# Editing an antibody Fv against an AbiEii/AbiGii family toxin

This site asks a binder to satisfy closely spaced acids and bases while also covering a neighboring patch of phenylalanine, methionine and alanine. It belongs to a nucleotidyl transferase of the AbiEii/AbiGii toxin family from Amycolatopsis. All structures and binding verdicts here come from computation, not experiment.

Target sequence: MGPTFDPEELAGRKVVALFDRAEARDFTDVYALTTRYPKDVLLARAADLDPGFTSAVFSEMLNTLKRFTDTELAV

Starting design: VH: EVQLVESGGGLVQPGGSLRLSCAASGFTNDLYFVHWVRQAPGKGLEWVARIFVEFGLTRYADSVKGRFTISADTSKNTAYLQMNSLRAEDTAVYYCARREVDLSRVDVYDVYWGQGTLVTVSS VL: DIQMTQSPSSLSASVGDRVTITCRASQDISLDGENDLAWYQQKPGKAPKLLIYWADRLQSGVPSRFSGSGSGTDFTLTISSLQPEDFATYYCQQSLSRQPTFGQGTKVEIK

The predicted pose of the binder on its target:
């Protein structure tokens, strides 16, 4: 019997990976997570691992991805 | 065409300070990390610090935390490592390494290294 | 802090030999199935050169005799037929944790 999977913990680890290494997959993985979780939940899980993250920086990183994917008015 | 050039190494006494520079040229990407990695004489590689330049996010090895500060000046395409309270065990060749983030190319891992600059901490 | 341990510390081999170097992480270094493990080659007086990233992806311009394998905590660099230019020191590195760490290195010498 293997260890129990915790999807919110994994989501937090993916947000930390975006901030710390920013590989292209880290951006797309976190962008996909924003369709399943509110941004404040993702930030809270990441902050459990590293409290230095802020909502403003997180939003900037997500907006960076939008510059490459379309011409949406919010970017 | 792209180039990283470290400078600022030299001989310094214990307790002294030194500032290393990593000057970049030929790069066009605005999403990138700069790392400092050091290598003591005859020893292996040790990661020291990094900055995610666009967002100003920094991390430090425990061995240098509180004594070293990494920063960047994008107008000069230069990253810095300010080293304070230097100790003999900080003696090493210091490399800067730049990892570019290209969101249009998911399978690419672009990393570039400078030539290294020697820091000697000795009485 | 994730410690990386390489084996062996050094080896002697002849041109044409198959060489295997191992790297063991003190904790699982995968995230959602992706292993955050790199292999570097370093020659005296030179900066490290990236060979393998994500445990098994060959960097552009690196000869196909180099390959990486493994997952979780145990990883291997293989040189299928050692060439004269391959005598160097090899390092593994993890980047999953907030503090990337290198293995202690494996020196490959001519026999």
């Amino acid at each position: 019997m293997g260890p129990t999977f915790d999807p919110e913990e994994l989501a937090g680890r993916k947000v930390v990976a975006l901030f710390d290494r920013a590989e292209a997959r880290d951006f797309t993985d976190v962008y996909a997570l924003t369709t399943r979780y509110p941004k404040d939940v993702l930030l809270a899980r990441a902050a459990d691992l590293d409290p230095g993250f802020t909502s403003a920086v997180f939003s900037e990183m997500l907006n960076t991805l939008k510059r490459f994917t379309d011409t949406e008015l919010a970017v | 065409e792209v180039q990283l050039v470290e400078s600022g190494g030299g001989l310094v006494q214990p307790g002294g300070s030194l500032r290393l520079s990593c000057a970049a040229s030929g790069f066009t990407n605005d999403l990138y990390f700069v790392h400092w990695v050091r290598q003591a004489p005859g020893k292996g590689l040790e990661w020291v610090a990094r900055i995610f330049v666009e967002f100003g996010l920094t991390r430090y090895a425990d061995s240098v935390k509180g004594r070293f500060t990494i920063s960047a000046d994008t107008s000069k395409n230069t990253a810095y490592l300010q080293m304070n309270s230097l100790r003999a065990e900080d003696t090493a060749v210091y490399y800067c390494a730049r990892r570019e983030v290209d969101l249009s190319r998911v399978d690419v891992y672009d990393v570039y290294w400078g030539q290294g600059t020697l820091v000697t901490v000795s009485s | 802090d994730i410690q990386m341990t390489q084996s062996p510390s050094s080896l002697s081999a002849s041109v044409g030999d198959r060489v295997t170097i191992t790297c063991r992480a003190s904790q699982d270094i995968s995230l959602d199935g992706e292993n955050d493990l790199a292999w570097y080659q370093q020659k005296p007086g030179k900066a490290p050169k990236l060979l393998i990233y994500w445990a098994d992806r060959l960097q552009s311009g690196v000869p196909s005799r180099f390959s990486g394998s493994g997952s979780g905590t145990d990883f291997t660099l293989t040189i299928s037929s050692l060439q004269p230019e391959d005598f160097a020191t090899y390092y593994c590195q993890q980047s999953l944790s907030r503090q990337p760490t290198f293995g202690q290195g494996t020196k490959v010498e001519i026999k």

H: and L: mark the binder's heavy and light chains, and unprefixed residues are the target's. Numbering is sequential along each chain. The parent is the best design so far.

## Trial 1

The edits are H:arginine 50 to valine and H:arginine 99 to phenylalanine. H:Arg50 engages both the carboxylate and backbone of Asp20, and H:Arg99 hydrogen-bonds to the Arg21 backbone. Predicted binding is weaker, so the starting design remains the parent. No reliable pose emerges, but nonpolar replacements probably leave these polar groups unsatisfied.

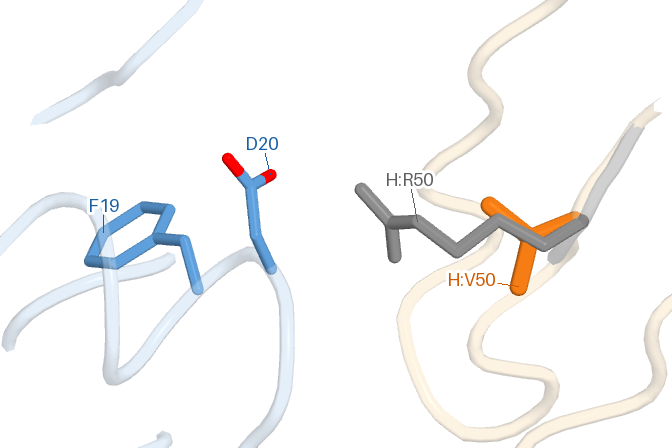
H:arginine 50 to valine, overlaid on the parent's pose, with the old side chain gray, the new one orange and target Phe19 and Asp20 blue. Each close-up shows one of several predicted models, with close polar atoms joined by dashes; some don't hold up in repeat predictions, and the text doesn't count them.

## Trial 2

H:arginine 59, salt-bridged to Asp20 and Asp50, changes to histidine, and L:leucine 31, lying against Arg13 and Lys14, to tryptophan. The predicted effect is neutral, and neither edit is kept. L:Trp31 additionally reaches Ala17 and Arg21, while H:His59 makes no lasting contact. Added packing may offset the lost charge pairing.

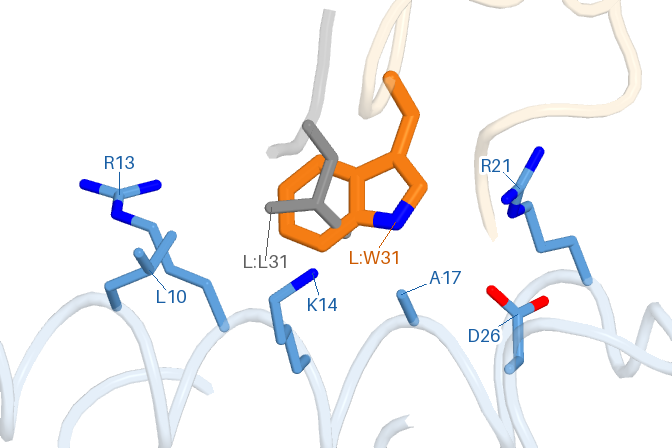
L:leucine 31 to tryptophan, with Arg13, Lys14, Ala17 and Arg21.

## Trial 3

In CDR-H2, H:phenylalanine 52, touching Ala22 and Met61, changes to asparagine, and H:leucine 57, touching Phe19 and Val57, to phenylalanine. Expected affinity is about the same, and the parent stays. H:Asn52 only grazes the target, while H:Phe57 keeps the leucine's partners. New H:Leu31 contacts with Phe27 and Phe68 may compensate.

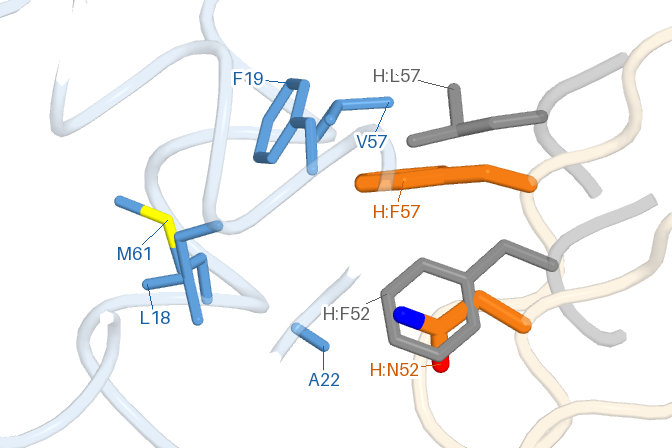
H:leucine 57 to phenylalanine and H:phenylalanine 52 to asparagine, with Phe19, Ala22, Val57 and Met61.

## Trial 4

H:valine 106, resting on Ala24, changes to proline, and L:leucine 96, brushing Arg13, to phenylalanine. The model finds binding about equally likely, so both are dropped. H:Pro106 scarcely reaches Ala24 and L:Phe96 has no stable partner, suggesting that neither position contributes much in this parent.

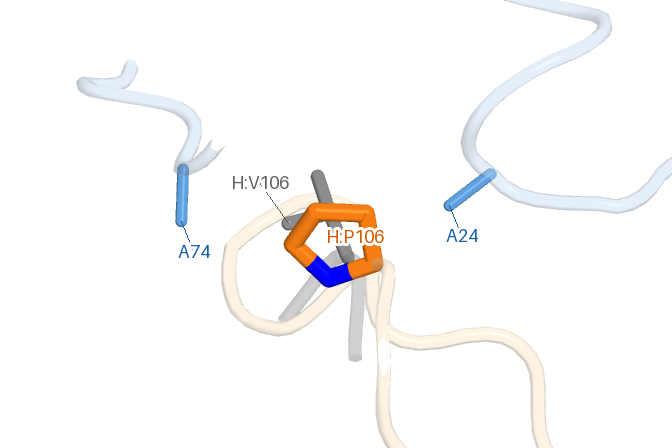
H:valine 106 to proline, with Ala24 and Ala74.

## Trial 5

H:arginine 105, which lacks a steady partner, changes to tyrosine, and L:aspartate 36, paired with Arg21 but close to Glu23, to leucine. The pair is computed to be strongly unfavorable and is discarded. The variant cannot be placed confidently, though losing a countercharge for Arg21 is a plausible cause.

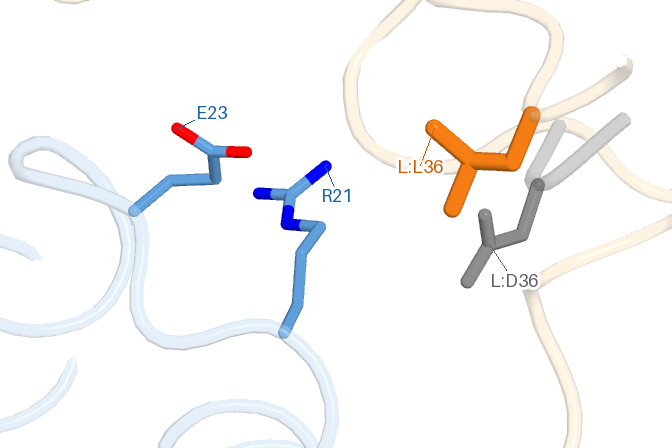
L:aspartate 36 to leucine, with Arg21 and Glu23.

## Trial 6

H:phenylalanine 33, covering Asp20, Arg21 and Ala22, changes to asparagine, and H:arginine 99, bonded to the Arg21 backbone, to lysine. Predicted binding is much stronger, and this variant becomes the parent.

H:Asn33 hydrogen-bonds to the Ala22 backbone, and H:Lys99 forms a salt bridge with Glu23. H:Phe52 and H:Val101 gain contact with Phe27, although H:Arg50 loses its Asp20 salt bridge. This target loop seems to suit specific polar partners, but neither edit can be credited alone.

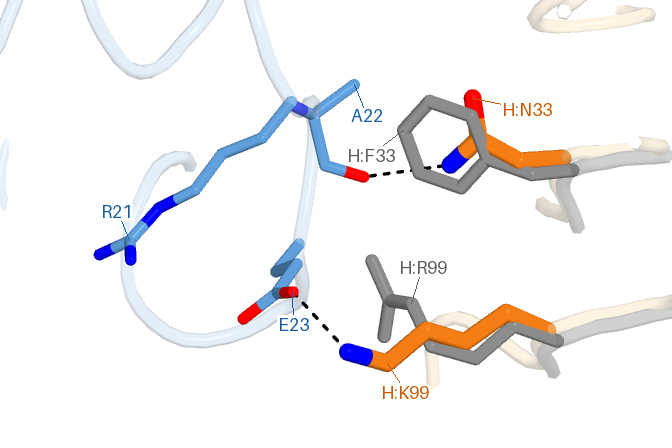
H:phenylalanine 33 to asparagine and H:arginine 99 to lysine, with Arg21, Ala22 and Glu23, the old binder overlaid on the new pose.

## Trial 7

H:serine 104, against Glu72, changes to proline, and L:serine 95, just reaching Arg21 and Glu23, to threonine. The edits are expected to enhance affinity and are carried forward. H:Pro104 adds contact with Phe68, L:Thr95 makes a backbone hydrogen bond with Arg21, and H:Asp30 pairs with Arg67. Proline may also stiffen CDR-H3, though the two contributions are not separated.

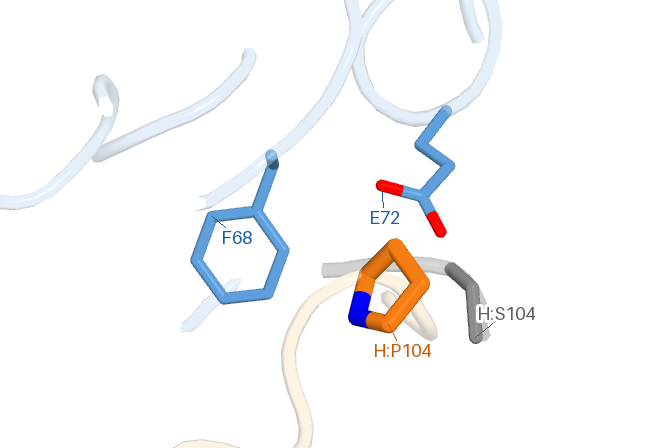
H:serine 104 to proline, with Phe68 and Glu72.

## Trial 8

H:leucine 31, touching Thr64 and Arg67, changes to isoleucine, and L:serine 30, whose backbone bonds to Arg13, to lysine. Predicted binding hardly moves, and the parent stands. H:Ile31 also reaches Phe68, but L:Lys30 lacks the hydrogen bond, so gain and loss may cancel.

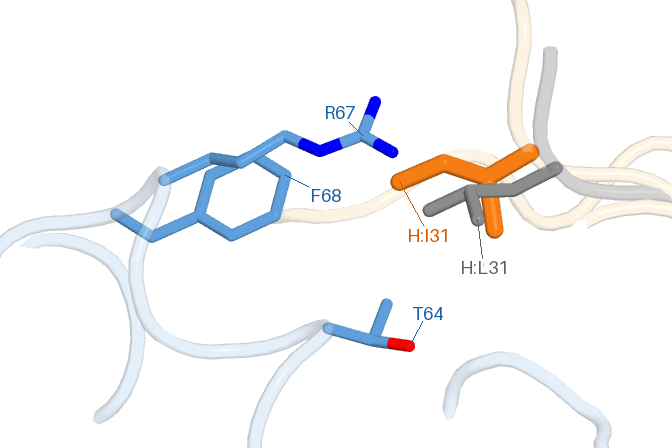
H:leucine 31 to isoleucine, with Thr64, Arg67 and Phe68.

## Trial 9

H:glutamate 54, salt-bridged to Arg67, changes to lysine, and H:phenylalanine 55, lying on Glu60 and Met61, to arginine. The predicted effect is positive, and both edits are kept. H:Arg55 preserves that packing and adds hydrogen bonds to Thr64 and the Glu60 backbone. These bonds along the helix may outweigh the apparent repulsion between H:Lys54 and Arg67.

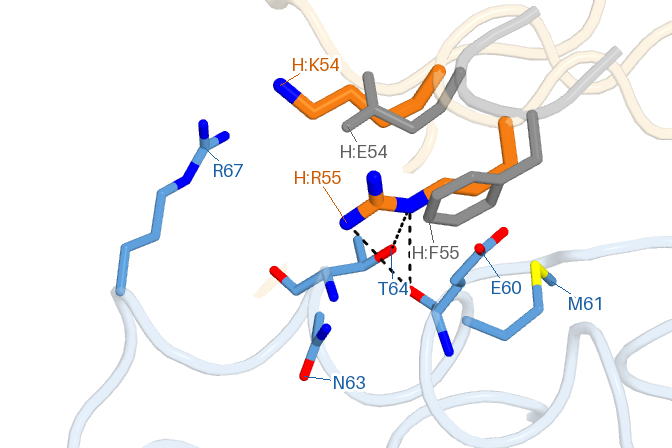
H:phenylalanine 55 to arginine and H:glutamate 54 to lysine, with Glu60, Met61, Thr64 and Arg67.

## Trial 10

In CDR-H3, H:valine 101, against Ala24 and Phe27, changes to tyrosine, and H:proline 104, against Phe68 and Glu72, to asparagine. By the model, this variant is far less likely to bind, and it is dropped. H:Tyr101 lies along Ala22, Glu23 and Ala24, while H:Asn104 only skims Glu72. Both positions lose their phenylalanine partners, probably weakening hydrophobic burial.

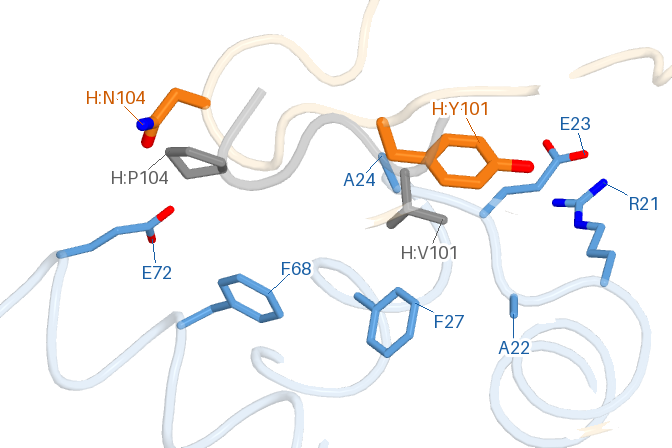
H:valine 101 to tyrosine and H:proline 104 to asparagine, with Ala24, Phe27, Phe68 and Glu72.

## Trial 11

H:arginine 50, which touches Arg21 and bonds to the Phe19 and Asp20 backbones, changes to tyrosine, and H:arginine 105, grazing Ala24, to proline. The edits are expected to reduce affinity sharply and are not kept. H:Tyr50 bonds to the Asp20 and Arg21 backbones. H:Pro105 meets Thr28 and Val75, but H:Val106 leaves Ala24 and Arg25. Lost positive charge near Asp20 or a reshaped CDR-H3 could be responsible.

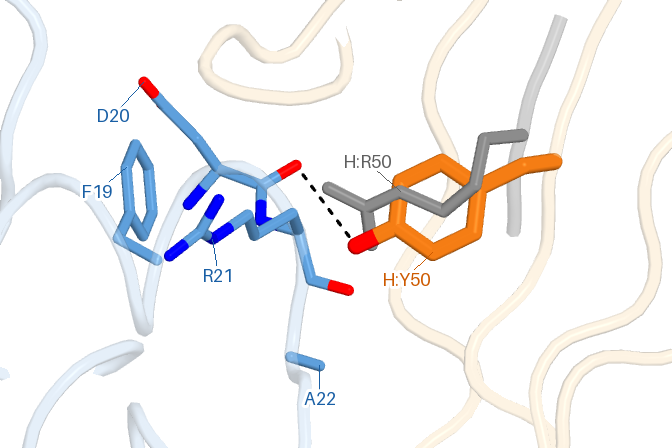
H:arginine 50 to tyrosine, with Phe19, Asp20 and Arg21.

## Trial 12

L:glutamine 27, without a stable contact, changes to glutamate, and L:aspartate 28, brushing Gly2 and Pro3, to tryptophan. The computed effect is negligible, leaving the parent in place. L:Glu27 stays unengaged, L:Trp28 covers Met1, Gly2 and Pro3, and L:Ser30 loses its bond to Arg13. Covering a possibly mobile chain end may be worth little.

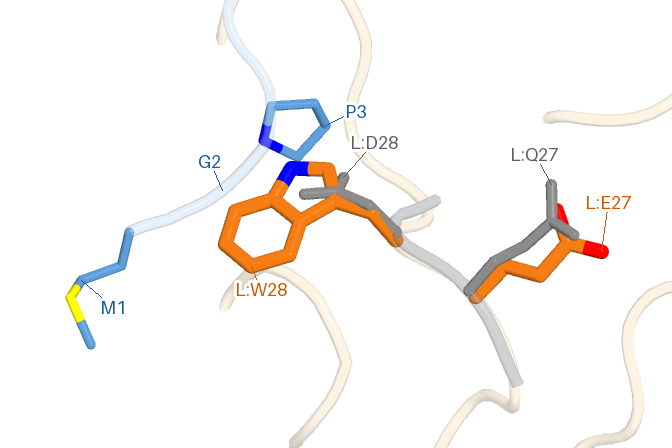
L:aspartate 28 to tryptophan and L:glutamine 27 to glutamate, with Met1, Gly2 and Pro3.

## Trial 13

H:phenylalanine 52, now spanning Ala22, Phe27 and Met61, changes to isoleucine, and L:aspartate 28, near Gly2 and Pro3, to asparagine. Predicted binding is much weaker, and the parent is retained. H:Ile52 touches only Arg21 and Ala22, L:Asn28 is unengaged, and H:Asn33 and H:Arg50 lose backbone bonds to Ala22 and Phe19, respectively. Since asparagine is tolerated here in trial 3, the ring may matter mainly once it reaches Phe27, or that trial's second edit may mask its loss.

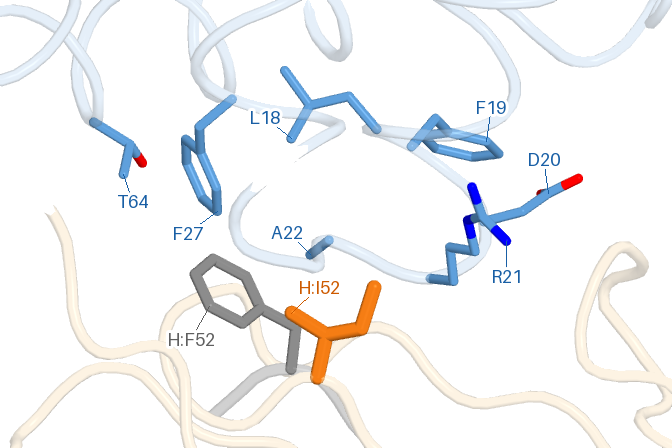
H:phenylalanine 52 to isoleucine, with Arg21, Ala22 and Phe27.

## Trial 14

H:lysine 54, close to Arg67, changes to valine, and H:leucine 103, on Ala24, Phe27 and Phe68, to isoleucine. Modelled affinity is essentially unchanged, and neither edit is adopted. H:Val54 removes the like-charge pairing, and H:Ile103 adds Thr28, Glu72 and Leu73. The contacts do not explain why no gain follows.

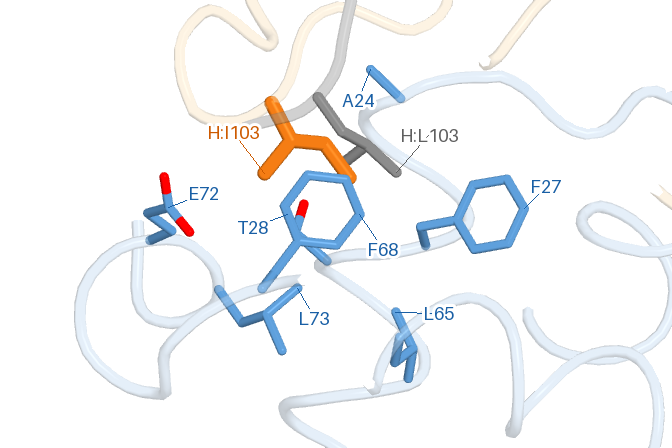
H:leucine 103 to isoleucine, with Ala24, Phe27, Thr28, Phe68 and Leu73.

## Trial 15

H:arginine 59, paired with Asp20, changes to tyrosine, and L:serine 97, which has no regular partner, to proline. The predicted effect is strongly negative, and both are discarded. No dependable pose results. Losing the salt bridge may contribute, but histidine is tolerated there in trial 2, so tyrosine's bulk or a proline-distorted CDR-L3 may matter more.

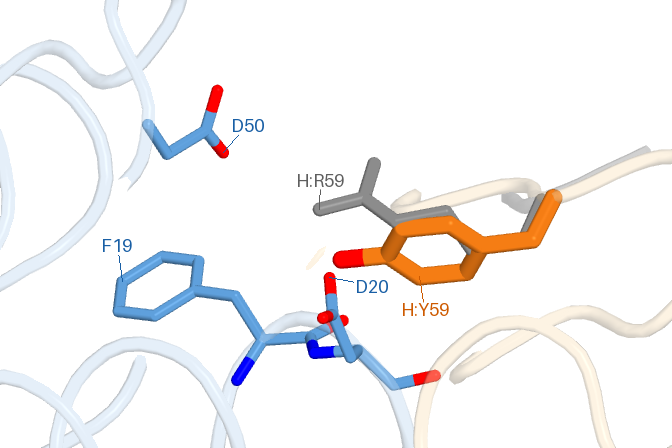
H:arginine 59 to tyrosine, overlaid on the parent's pose, with Phe19, Asp20 and Asp50.

## What the predictions favor

The best design comes from trial 9 and also carries the edits of trials 6 and 7. Its interface is confidently modelled, and its predicted binding is far stronger than the starting design's.

Final design: VH: EVQLVESGGGLVQPGGSLRLSCAASGFTNDLYNVHWVRQAPGKGLEWVARIFVKRGLTRYADSVKGRFTISADTSKNTAYLQMNSLRAEDTAVYYCARKEVDLPRVDVYDVYWGQGTLVTVSS VL: DIQMTQSPSSLSASVGDRVTITCRASQDISLDGENDLAWYQQKPGKAPKLLIYWADRLQSGVPSRFSGSGSGTDFTLTISSLQPEDFATYYCQQTLSRQPTFGQGTKVEIK

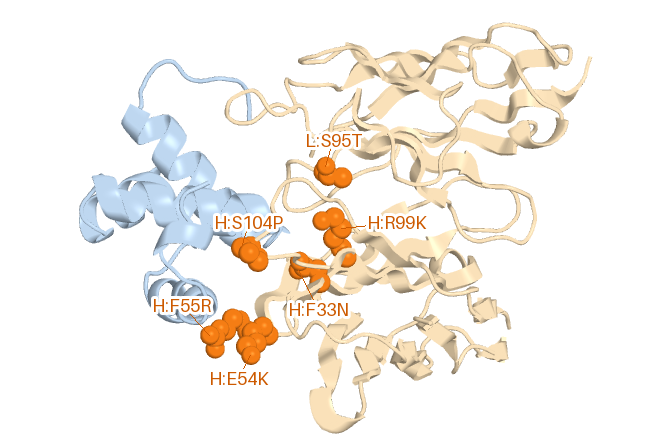
The final complex, with the target pale blue, the binder pale orange and side chains that differ from the start as orange spheres.

From Phe19 to Glu23, the predictions favor polar partners: backbone hydrogen bonding by H:Asn33, H:Arg50 and L:Thr95, positive charges at H:Arg59 and H:Lys99 for Asp20 and Glu23, and an acid at L:Asp36 for Arg21. Over Ala24, Phe27, Met61 and Phe68, they favor aromatic H:Phe52 and compact nonpolar H:Val101, H:Leu103 and H:Pro104. Beside Glu60 and Thr64, they favor a long side chain that both packs and donates hydrogen bonds, as H:Arg55 does.

Because every edit has a companion, single-position preferences remain inferences. The predictions argue against removing the charge of H:Arg50 or L:Asp36, or giving up contact with Phe27 and Phe68. Extra bulk at the light-chain rim shows no net predicted benefit.